# Tuning a minibinder against 3-hydroxyacyl-ACP dehydratase

The target was 3-hydroxyacyl-ACP dehydratase from Bacteroidota.

Target sequence: MTDILPLIPQRAPFVMADTLVSAGDAGATTRFEVRAENMFVVNNRLTEPALIENIAQTAAARMGYLCRQRNEEVPVGFIGAVQSLEIFKLPATGDLLTTTIVIKNQVFDITVIAGKITVNGEDIAQCEMKIFIQSAKQ

Starting binder: MSEEKKEKIKEIIKEMVKKFKGKKIPEDNAEAIIFLLNGLAPEDGEWVINEELHKKYLKKYGEPAEEFLKYIKRIKEVLED

The predicted pose of the binder on its target:
Amino acid sequence: MTDILPLIPQRAPFVMADTLVSAGDAGATTRFEVRAENMFVVNNRLTEPALIENIAQTAAARMGYLCRQRNEEVPVGFIGAVQSLEIFKLPATGDLLTTTIVIKNQVFDITVIAGKITVNGEDIAQCEMKIFIQSAKQ
Amino acid sequence: MSEEKKEKIKEIIKEMVKKFKGKKIPEDNAEAIIFLLNGLAPEDGEWVINEELHKKYLKKYGEPAEEFLKYIKRIKEVLED
Repeated sequence: MTDILPLIPQRAPFVMADTLVSAGDAGATTRFEVRAENMFVVNNRLTEPALIENIAQTAAARMGYLCRQRNEEVPVGFIGAVQSLEIFKLPATGDLLTTTIVIKNQVFDITVIAGKITVNGEDIAQCEMKIFIQSAKQ
Repeated sequence: MSEEKKEKIKEIIKEMVKKFKGKKIPEDNAEAIIFLLNGLAPEDGEWVINEELHKKYLKKYGEPAEEFLKYIKRIKEVLED
């Protein structure tokens, strides 16, 4: 398991993933504890934007990890679209999120992922996400 | 970051989330929040809005994104205070 911070560009207070459990060409898995001080916690529940960001940061962490393993520069990525978003419940403070992404397609500079968040095996949220990869030059 | 700044940012986010009304988020609104928030990043000791990215998202999403930009600017002000 690898600390997320070296693998992603986000910093406090907007970090929404703790550790990378696994990563490869097919996908990645992260873990994240919902802490009471998290900026997106309202009434002891982690709110919807953080769930989307958790999935996005899992995708970013995968790319950061693979680029580091291959001694390549990490490209800048942006969320281009969120599709088929389903939020089944908002996790509570103290919950440990397990987030898995699967690479569905990669064409040119667009990567399509499917992401799913669970807590103790119960579904929290899922979506498809299109991530636009921008080259590191101007 | 100080506990005072953390609380101010948390209140701004609470107001922003209430704009969704209830438990469901229309995909466009959820996307707009994340796109605008991701356009706020640290550079050289300060927080910078990626203006080109924000213009793209505002053009794509219109009124929902414009409303959320006000909250992003407030968050930036707290981070820089």

Every structure and every effect on binding described here was predicted by computer, and none was measured.

## 1. Positions 13, 25 and 38

The first candidate put leucines in place of the binder's Ile13 and Ile25, and glycine in place of Asn38. It ranked far worse than the start. Ile13 had rested against target Met39 and Phe40, but the mutant could not be placed reliably, so its contacts were unknown. Glycine may have loosened the binder's second helix, though no mutation could be blamed individually.

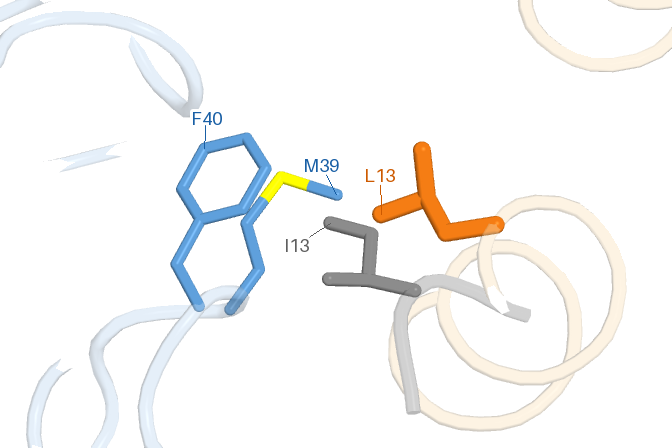
Leucine in place of Ile13, with the old side chain gray, the new one orange, and target Met39 and Phe40 blue. Each close-up shows one of several predicted models, with close polar atoms joined by dashes; only those that persist from model to model count as bonds in the text.

## 2. Positions 27 and 35

With lysine in place of Glu27 and methionine in place of Phe35, predicted binding was essentially unchanged, and the start remained the current lead. Glu27 had touched target Gln83 and hydrogen-bonded to the Ser84 backbone, while Phe35 had covered target Ile79 and Gly80. Neither replacement found a consistent partner, suggesting that the original contacts contributed little at this stage.

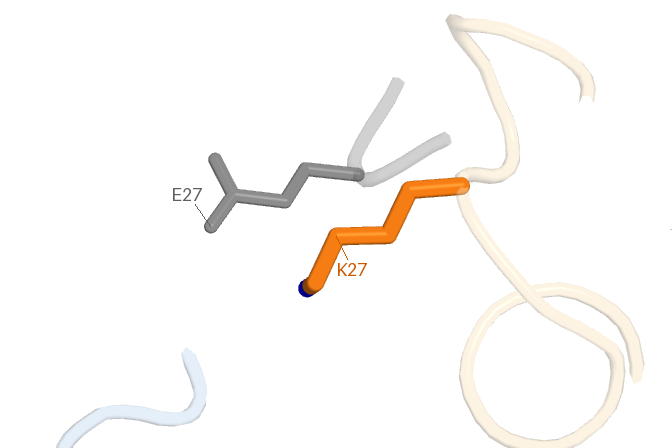
Lysine in place of Glu27, with the old binder overlaid on the new pose and no target residue near enough to show.

## 3. Positions 27 and 35 again

Tyrosines in place of both Glu27 and Phe35 ranked worse. No dependable binding arrangement emerged, leaving no new contacts to explain the decline.

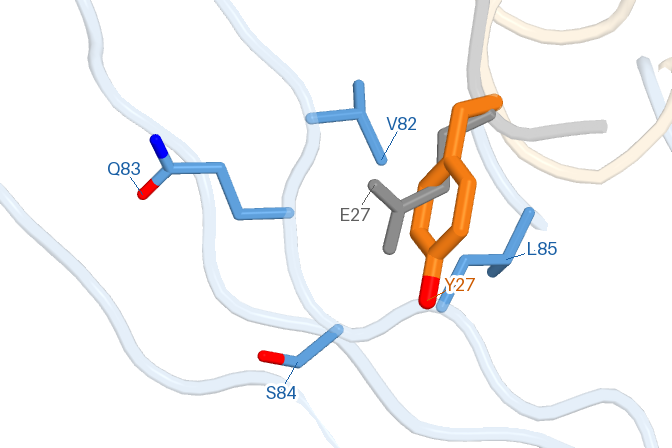
Tyrosine in place of Glu27, beside target Val82, Gln83, Ser84 and Leu85.

## 4. Positions 6 and 34

A candidate with tyrosine in place of Lys6 and alanine in place of Ile34 was predicted to bind better and became the current lead. Lys6 had simply leaned on target Met39. Tyr6 kept that contact, lay against target Glu37, and hydrogen-bonded to the backbone of Glu37 and Asn38.

Ala34 only grazed target Ile52 and Ile79, where isoleucine had packed, and binder Ile25 now reached target Ile87. The gain could have come from tyrosine's anchoring, from the room alanine freed, or from both.

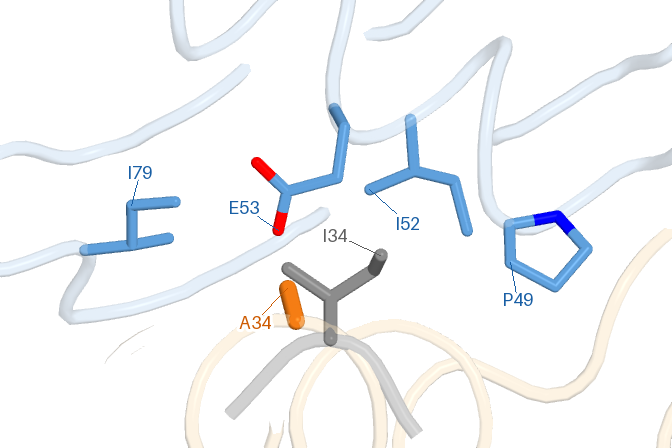
Alanine in place of Ile34, facing target Pro49, Ile52, Glu53 and Ile79.

## 5. Positions 6, 13 and 37

Next came isoleucine in place of Tyr6, leucine in place of Ile13 and isoleucine in place of Leu37. The combination ranked worse than the current lead. Ile6, lacking a hydroxyl, lost tyrosine's hydrogen bonds, and Leu13 held target Phe40 but let go of Met39. Ile37 moved from target Phe14 and Phe40 to Pro49, Ile52, Glu53 and Ile79. A looser fit around target Met39 plausibly outweighed the new contacts.

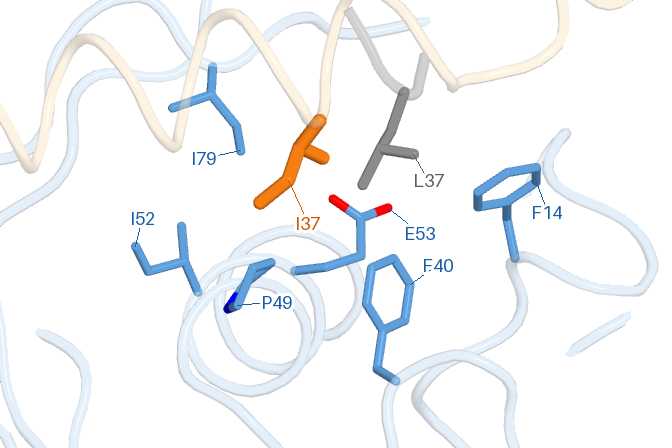
Isoleucine in place of Leu37, among target Phe14, Phe40, Pro49, Ile52, Glu53 and Ile79.

## 6. Positions 27, 38 and 47

This candidate carried lysine in place of Glu27, aspartate in place of Asn38 and tyrosine in place of Trp47. It ranked better, and all three mutations were kept.

The binder shifted on the target. Lys27 traded glutamate's contacts at target Gln83 and Ser84 for a salt bridge with Glu86 and a hydrogen bond to the Leu85 backbone. Where Asn38 had bonded to target Gln10, Asp38 bonded to the target's Ile79 backbone, despite the nearby negative charge of Glu53. Tyr47 covered less surface than tryptophan but bonded to the target's Arg11 backbone, and the backbone of binder Ile25 gained a hydrogen bond to target Glu48. Lys27 had found no partner in candidate 2, so its salt bridge probably depended on the surrounding changes.

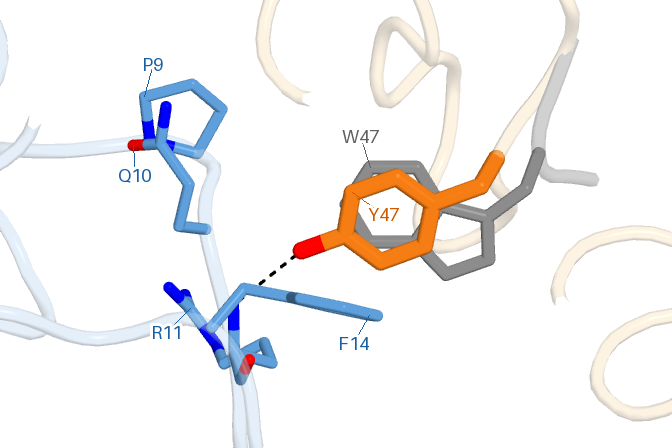
Tyrosine in place of Trp47 near target Pro9, Gln10, Arg11 and Phe14, with the old binder overlaid on the new pose.

## 7. Positions 35 and 56

Methionine in place of Phe35, together with phenylalanine in place of Lys56, was predicted to bind better, and both joined the current lead. Phe35 had contacted target Ile79, Ala81 and Val82, whereas Met35 settled over Ile79 and Gly80. Phe56 merely brushed target Gly80. Binder Ala34 gained target Pro49, and Asp38 exchanged its bond to target Ile79 for bonds to Gln10 and, through its own backbone, Glu53. Flexible methionine may have suited the shifted pose, although it brought no gain in candidate 2 and Phe56 may have contributed.

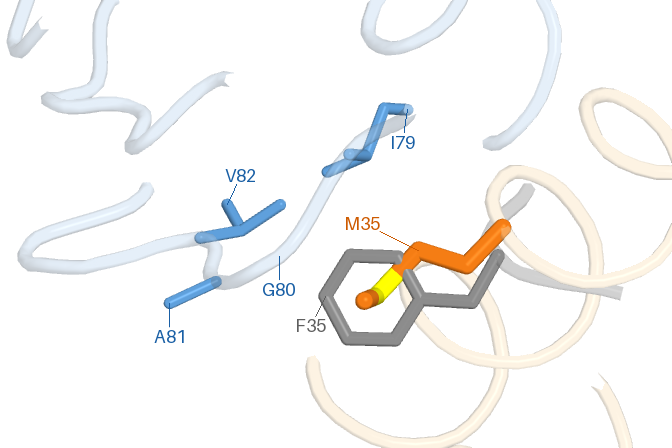
Methionine in place of Phe35, along target Ile79, Gly80, Ala81 and Val82.

## 8. Positions 34 and 37

Tryptophan in place of Ala34 and isoleucine in place of Leu37 ranked far worse. Trp34 reached target Ile79 and Val82 but left Pro49, while Ile37 kept target Phe14 and Phe40 and added Glu53. Binder Ile25 lost its hold on target Glu48 and Pro49. The bulky ring may have levered that loop away, but Ile37 had also appeared in the lower-ranked candidate 5 and could have shared the blame.

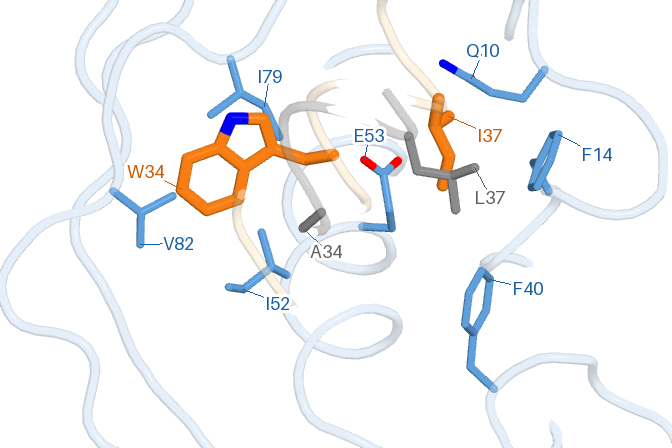
Tryptophan in place of Ala34 and isoleucine in place of Leu37, with target Phe14, Phe40, Ile52, Glu53, Ile79 and Val82.

## 9. Position 72

Glycine in place of Ile72, on its own, was predicted to bind far worse. Neither residue made lasting contact with the target, yet binder Glu31 lost target Ile52 and Leu85. Glycine removes hydrophobic bulk and favors helices poorly, so the likely cause was weakened support from the binder's fourth helix.

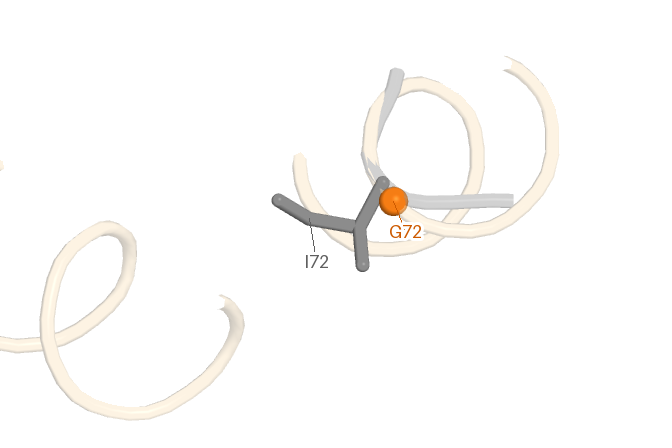
Glycine in place of Ile72, with no target residue close enough to show.

## 10. Positions 31 and 60

With arginines in place of Glu31 and Lys60, the design ranked far worse. Arg31 retained target Val82 and Leu85 but lost Ile52, and Arg60 gave up lysine's faint touch on target Gly80 and Ala81. Binder Ile33 also slipped off target Phe40. The charge reversal at position 31 may have mattered, but these modest contact changes did not fully explain so large a drop.

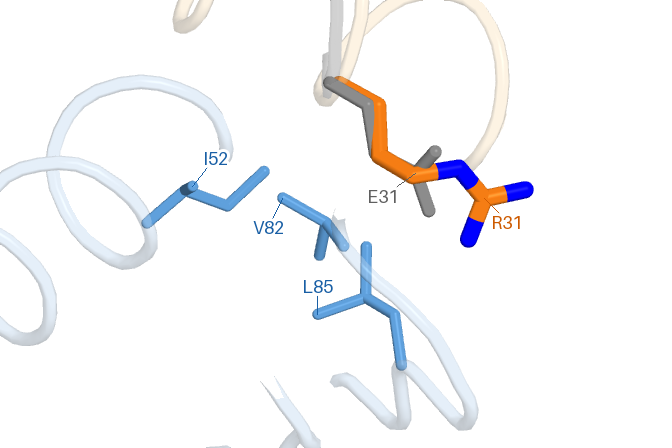
Arginine in place of Glu31, next to target Ile52, Val82 and Leu85.

## 11. Positions 31 and 40

Tryptophans went in place of Glu31 and Leu40, and predicted binding was far worse. Trp31 left target Ile52 and Leu85 to lie along the strand from Ile79 to Val82. Trp40 pressed on target Phe14, which leucine had only skimmed. The binder moved, and its Ile25 lost the bond to target Glu48 and the contact with Pro49. Accommodating the large rings apparently cost more than their packing returned.

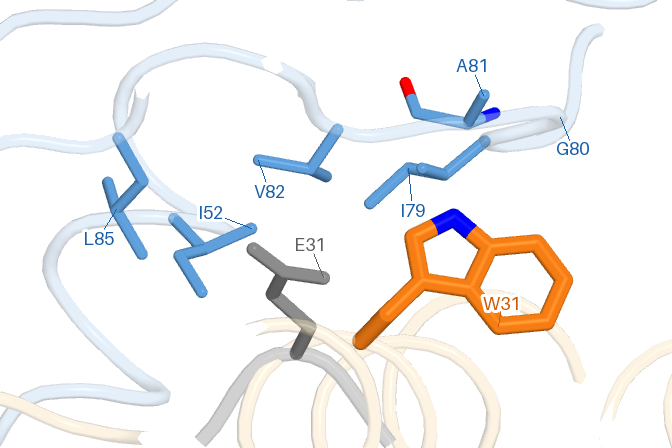
Tryptophan in place of Glu31, with target Ile52, Ile79 through Val82, and Leu85.

## 12. Position 14

Histidine in place of Lys14 ranked better and was carried forward. Lysine had hardly reached target Val41. Histidine hydrogen-bonded to the backbone of target Met39 and Val41 and rested against Val42, while binder Tyr6 and Ile9 regained target Met39. As the only mutation, it could take the credit. Its compact ring, able to donate and accept hydrogen bonds, probably matched this loop's exposed backbone better than a long, mobile lysine.

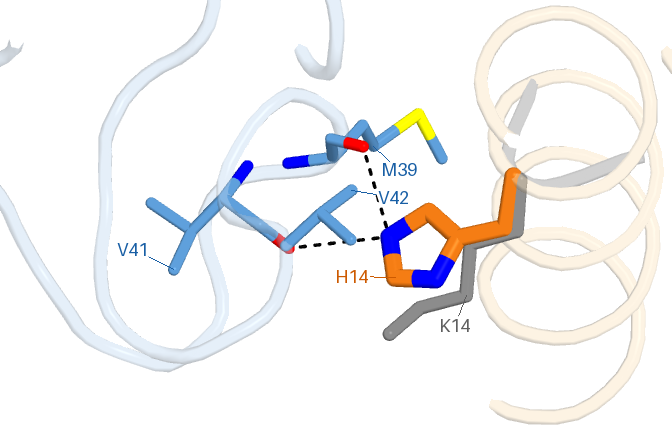
Histidine in place of Lys14, beside target Met39, Val41 and Val42.

## 13. Position 9

Threonine in place of Ile9 was predicted to bind worse than the current lead. Isoleucine had spanned target Pro13, Phe14 and Met39, and threonine no longer reached Pro13. A smaller, more polar side chain seemed a poorer match for this greasy patch.

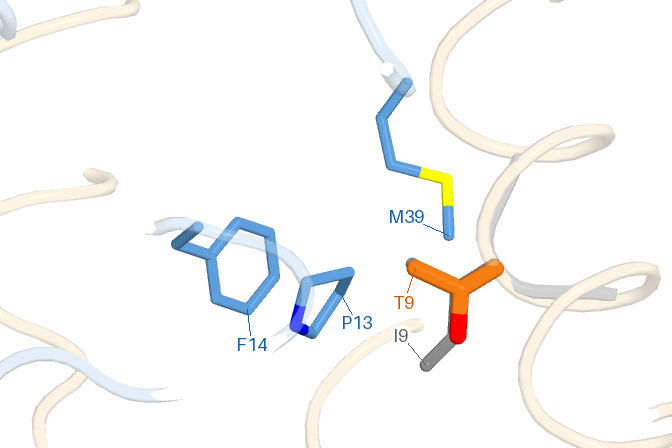
Threonine in place of Ile9, against target Pro13, Phe14 and Met39.

## 14. Position 29

The candidate with tyrosine in place of Asn29 ranked far worse. Asparagine had had no regular partner, whereas tyrosine hydrogen-bonded to target Glu48 and lay against it and Pro49. However, binder Ile25 lost its contacts with those same residues. Tyrosine appeared to displace a more valuable interaction, and even a new salt bridge from binder Lys21 to target Glu48 did not compensate.

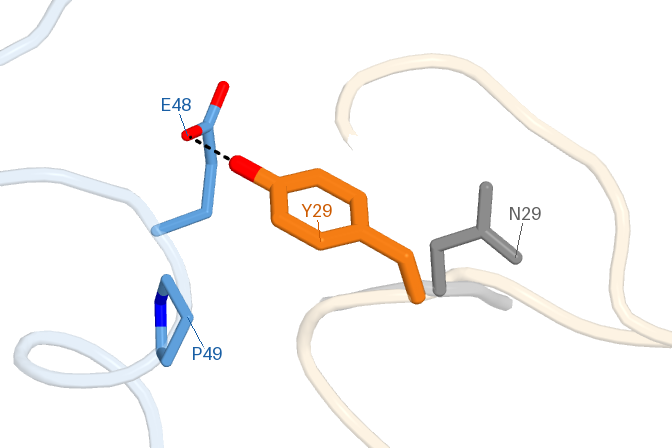
Tyrosine in place of Asn29, at target Glu48 and Pro49.

## 15. Positions 9 and 25

Threonine in place of Ile9 was then paired with serine in place of Ile25, and the pair was predicted to bind far worse. Thr9 held only target Met39. Ser25 lost target Glu48 and Pro49, which binder Phe20 contacted instead. Because threonine alone had done less harm, the result suggested that the hydrophobic side chain at position 25 helped seat its loop.

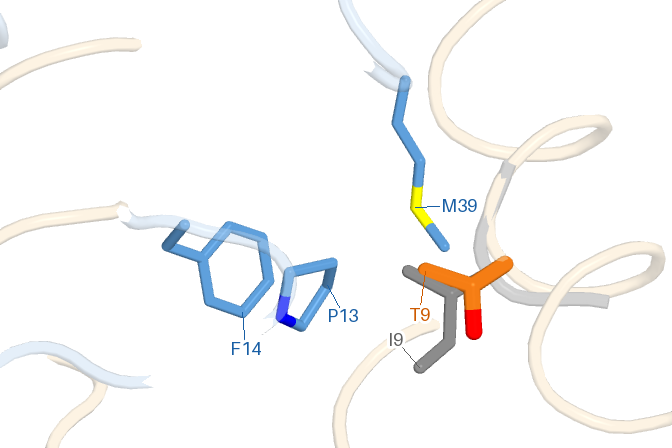
Threonine in place of Ile9, shown with target Pro13, Phe14 and Met39.

## 16. Positions 10 and 42

Histidine in place of Lys10 and alanine in place of Pro42 together ranked far worse. His10 touched target Met39 just as lysine had. Ala42 lost proline's contact with target Arg11, and neighboring binder Ala41 came off target Pro9. Proline's rigidity may have shaped this loop, though the two mutations were not tested separately.

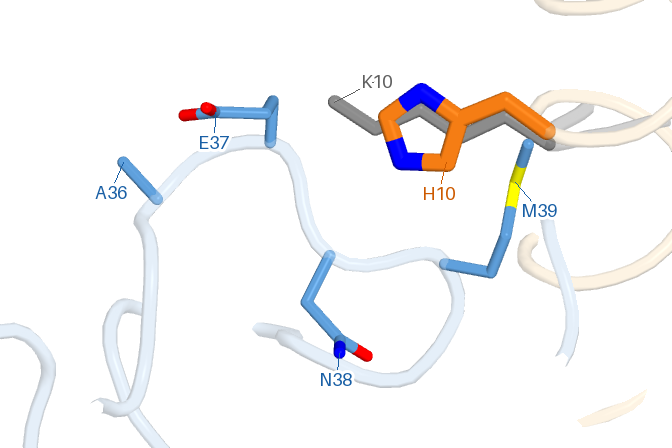
Histidine in place of Lys10, near target Ala36, Glu37, Asn38 and Met39.

## 17. Positions 26 and 50

With valine in place of Pro26 and aspartate in place of Asn50, predicted binding was far worse. Neither original residue had consistently touched the target. Val26 now met target Glu48 and Asp50 grazed target Gln134, but binder Ile25 lost its bond to Glu48, and binder Ile9 left target Pro13 and Phe14. Removing proline may have relaxed the loop carrying Ile25, although the added charge could also have mattered.

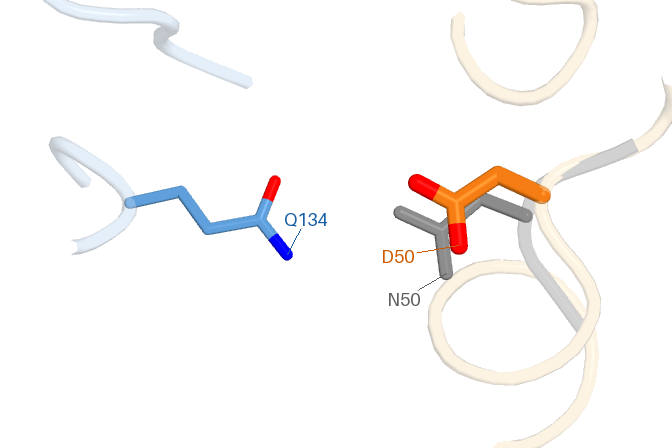
Aspartate in place of Asn50, near target Gln134.

## What the predictions favored

The best design was candidate 12, which ranked far better than the start and had a confidently predicted interface. It carried Tyr6, His14, Lys27, Ala34, Met35, Asp38, Tyr47 and Phe56.

Final binder: MSEEKYEKIKEIIHEMVKKFKGKKIPKDNAEAIAMLLDGLAPEDGEYVINEELHKFYLKKYGEPAEEFLKYIKRIKEVLED

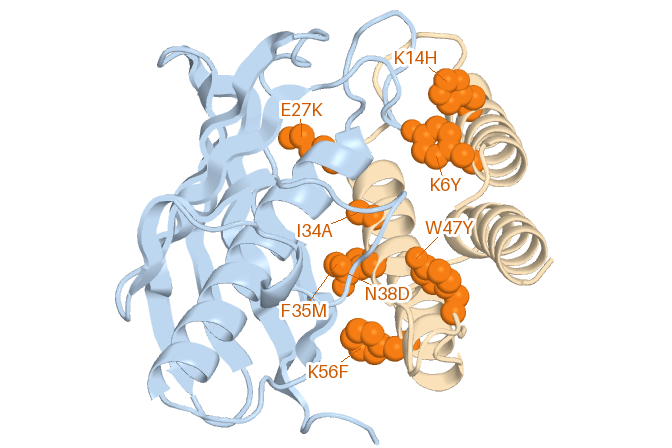
The final complex, with the target pale blue, the binder pale orange and the side chains that differ from the start as orange spheres.

On the binder's first helix, the predictions favored hydrophobic Ile9 and Ile13 over the patch formed by target Pro13, Phe14, Met39 and Phe40. Flanking them, the polar rings of Tyr6 and His14 bonded to the target's loop backbone.

On the second helix, they favored a positive Lys27 facing target Glu86, a small Ala34 against target Pro49 and Ile52, and a flexible Met35 along the target's Ile79 strand. Glu31 and Leu37 were best left alone, and Asp38 bonded to target Gln10 while tolerating nearby Glu53. Of the retained mutations, only His14 was tested singly, and Tyr47 and Phe56 ended without firm target contacts.

The predictions also favored keeping binder Ile25 on target Glu48 and Pro49, since every candidate that broke its backbone hydrogen bond ranked far worse. They argued against glycine in helices, replacing loop prolines, and large rings at binder positions 29, 31 and 34, where new contacts came at the expense of existing ones.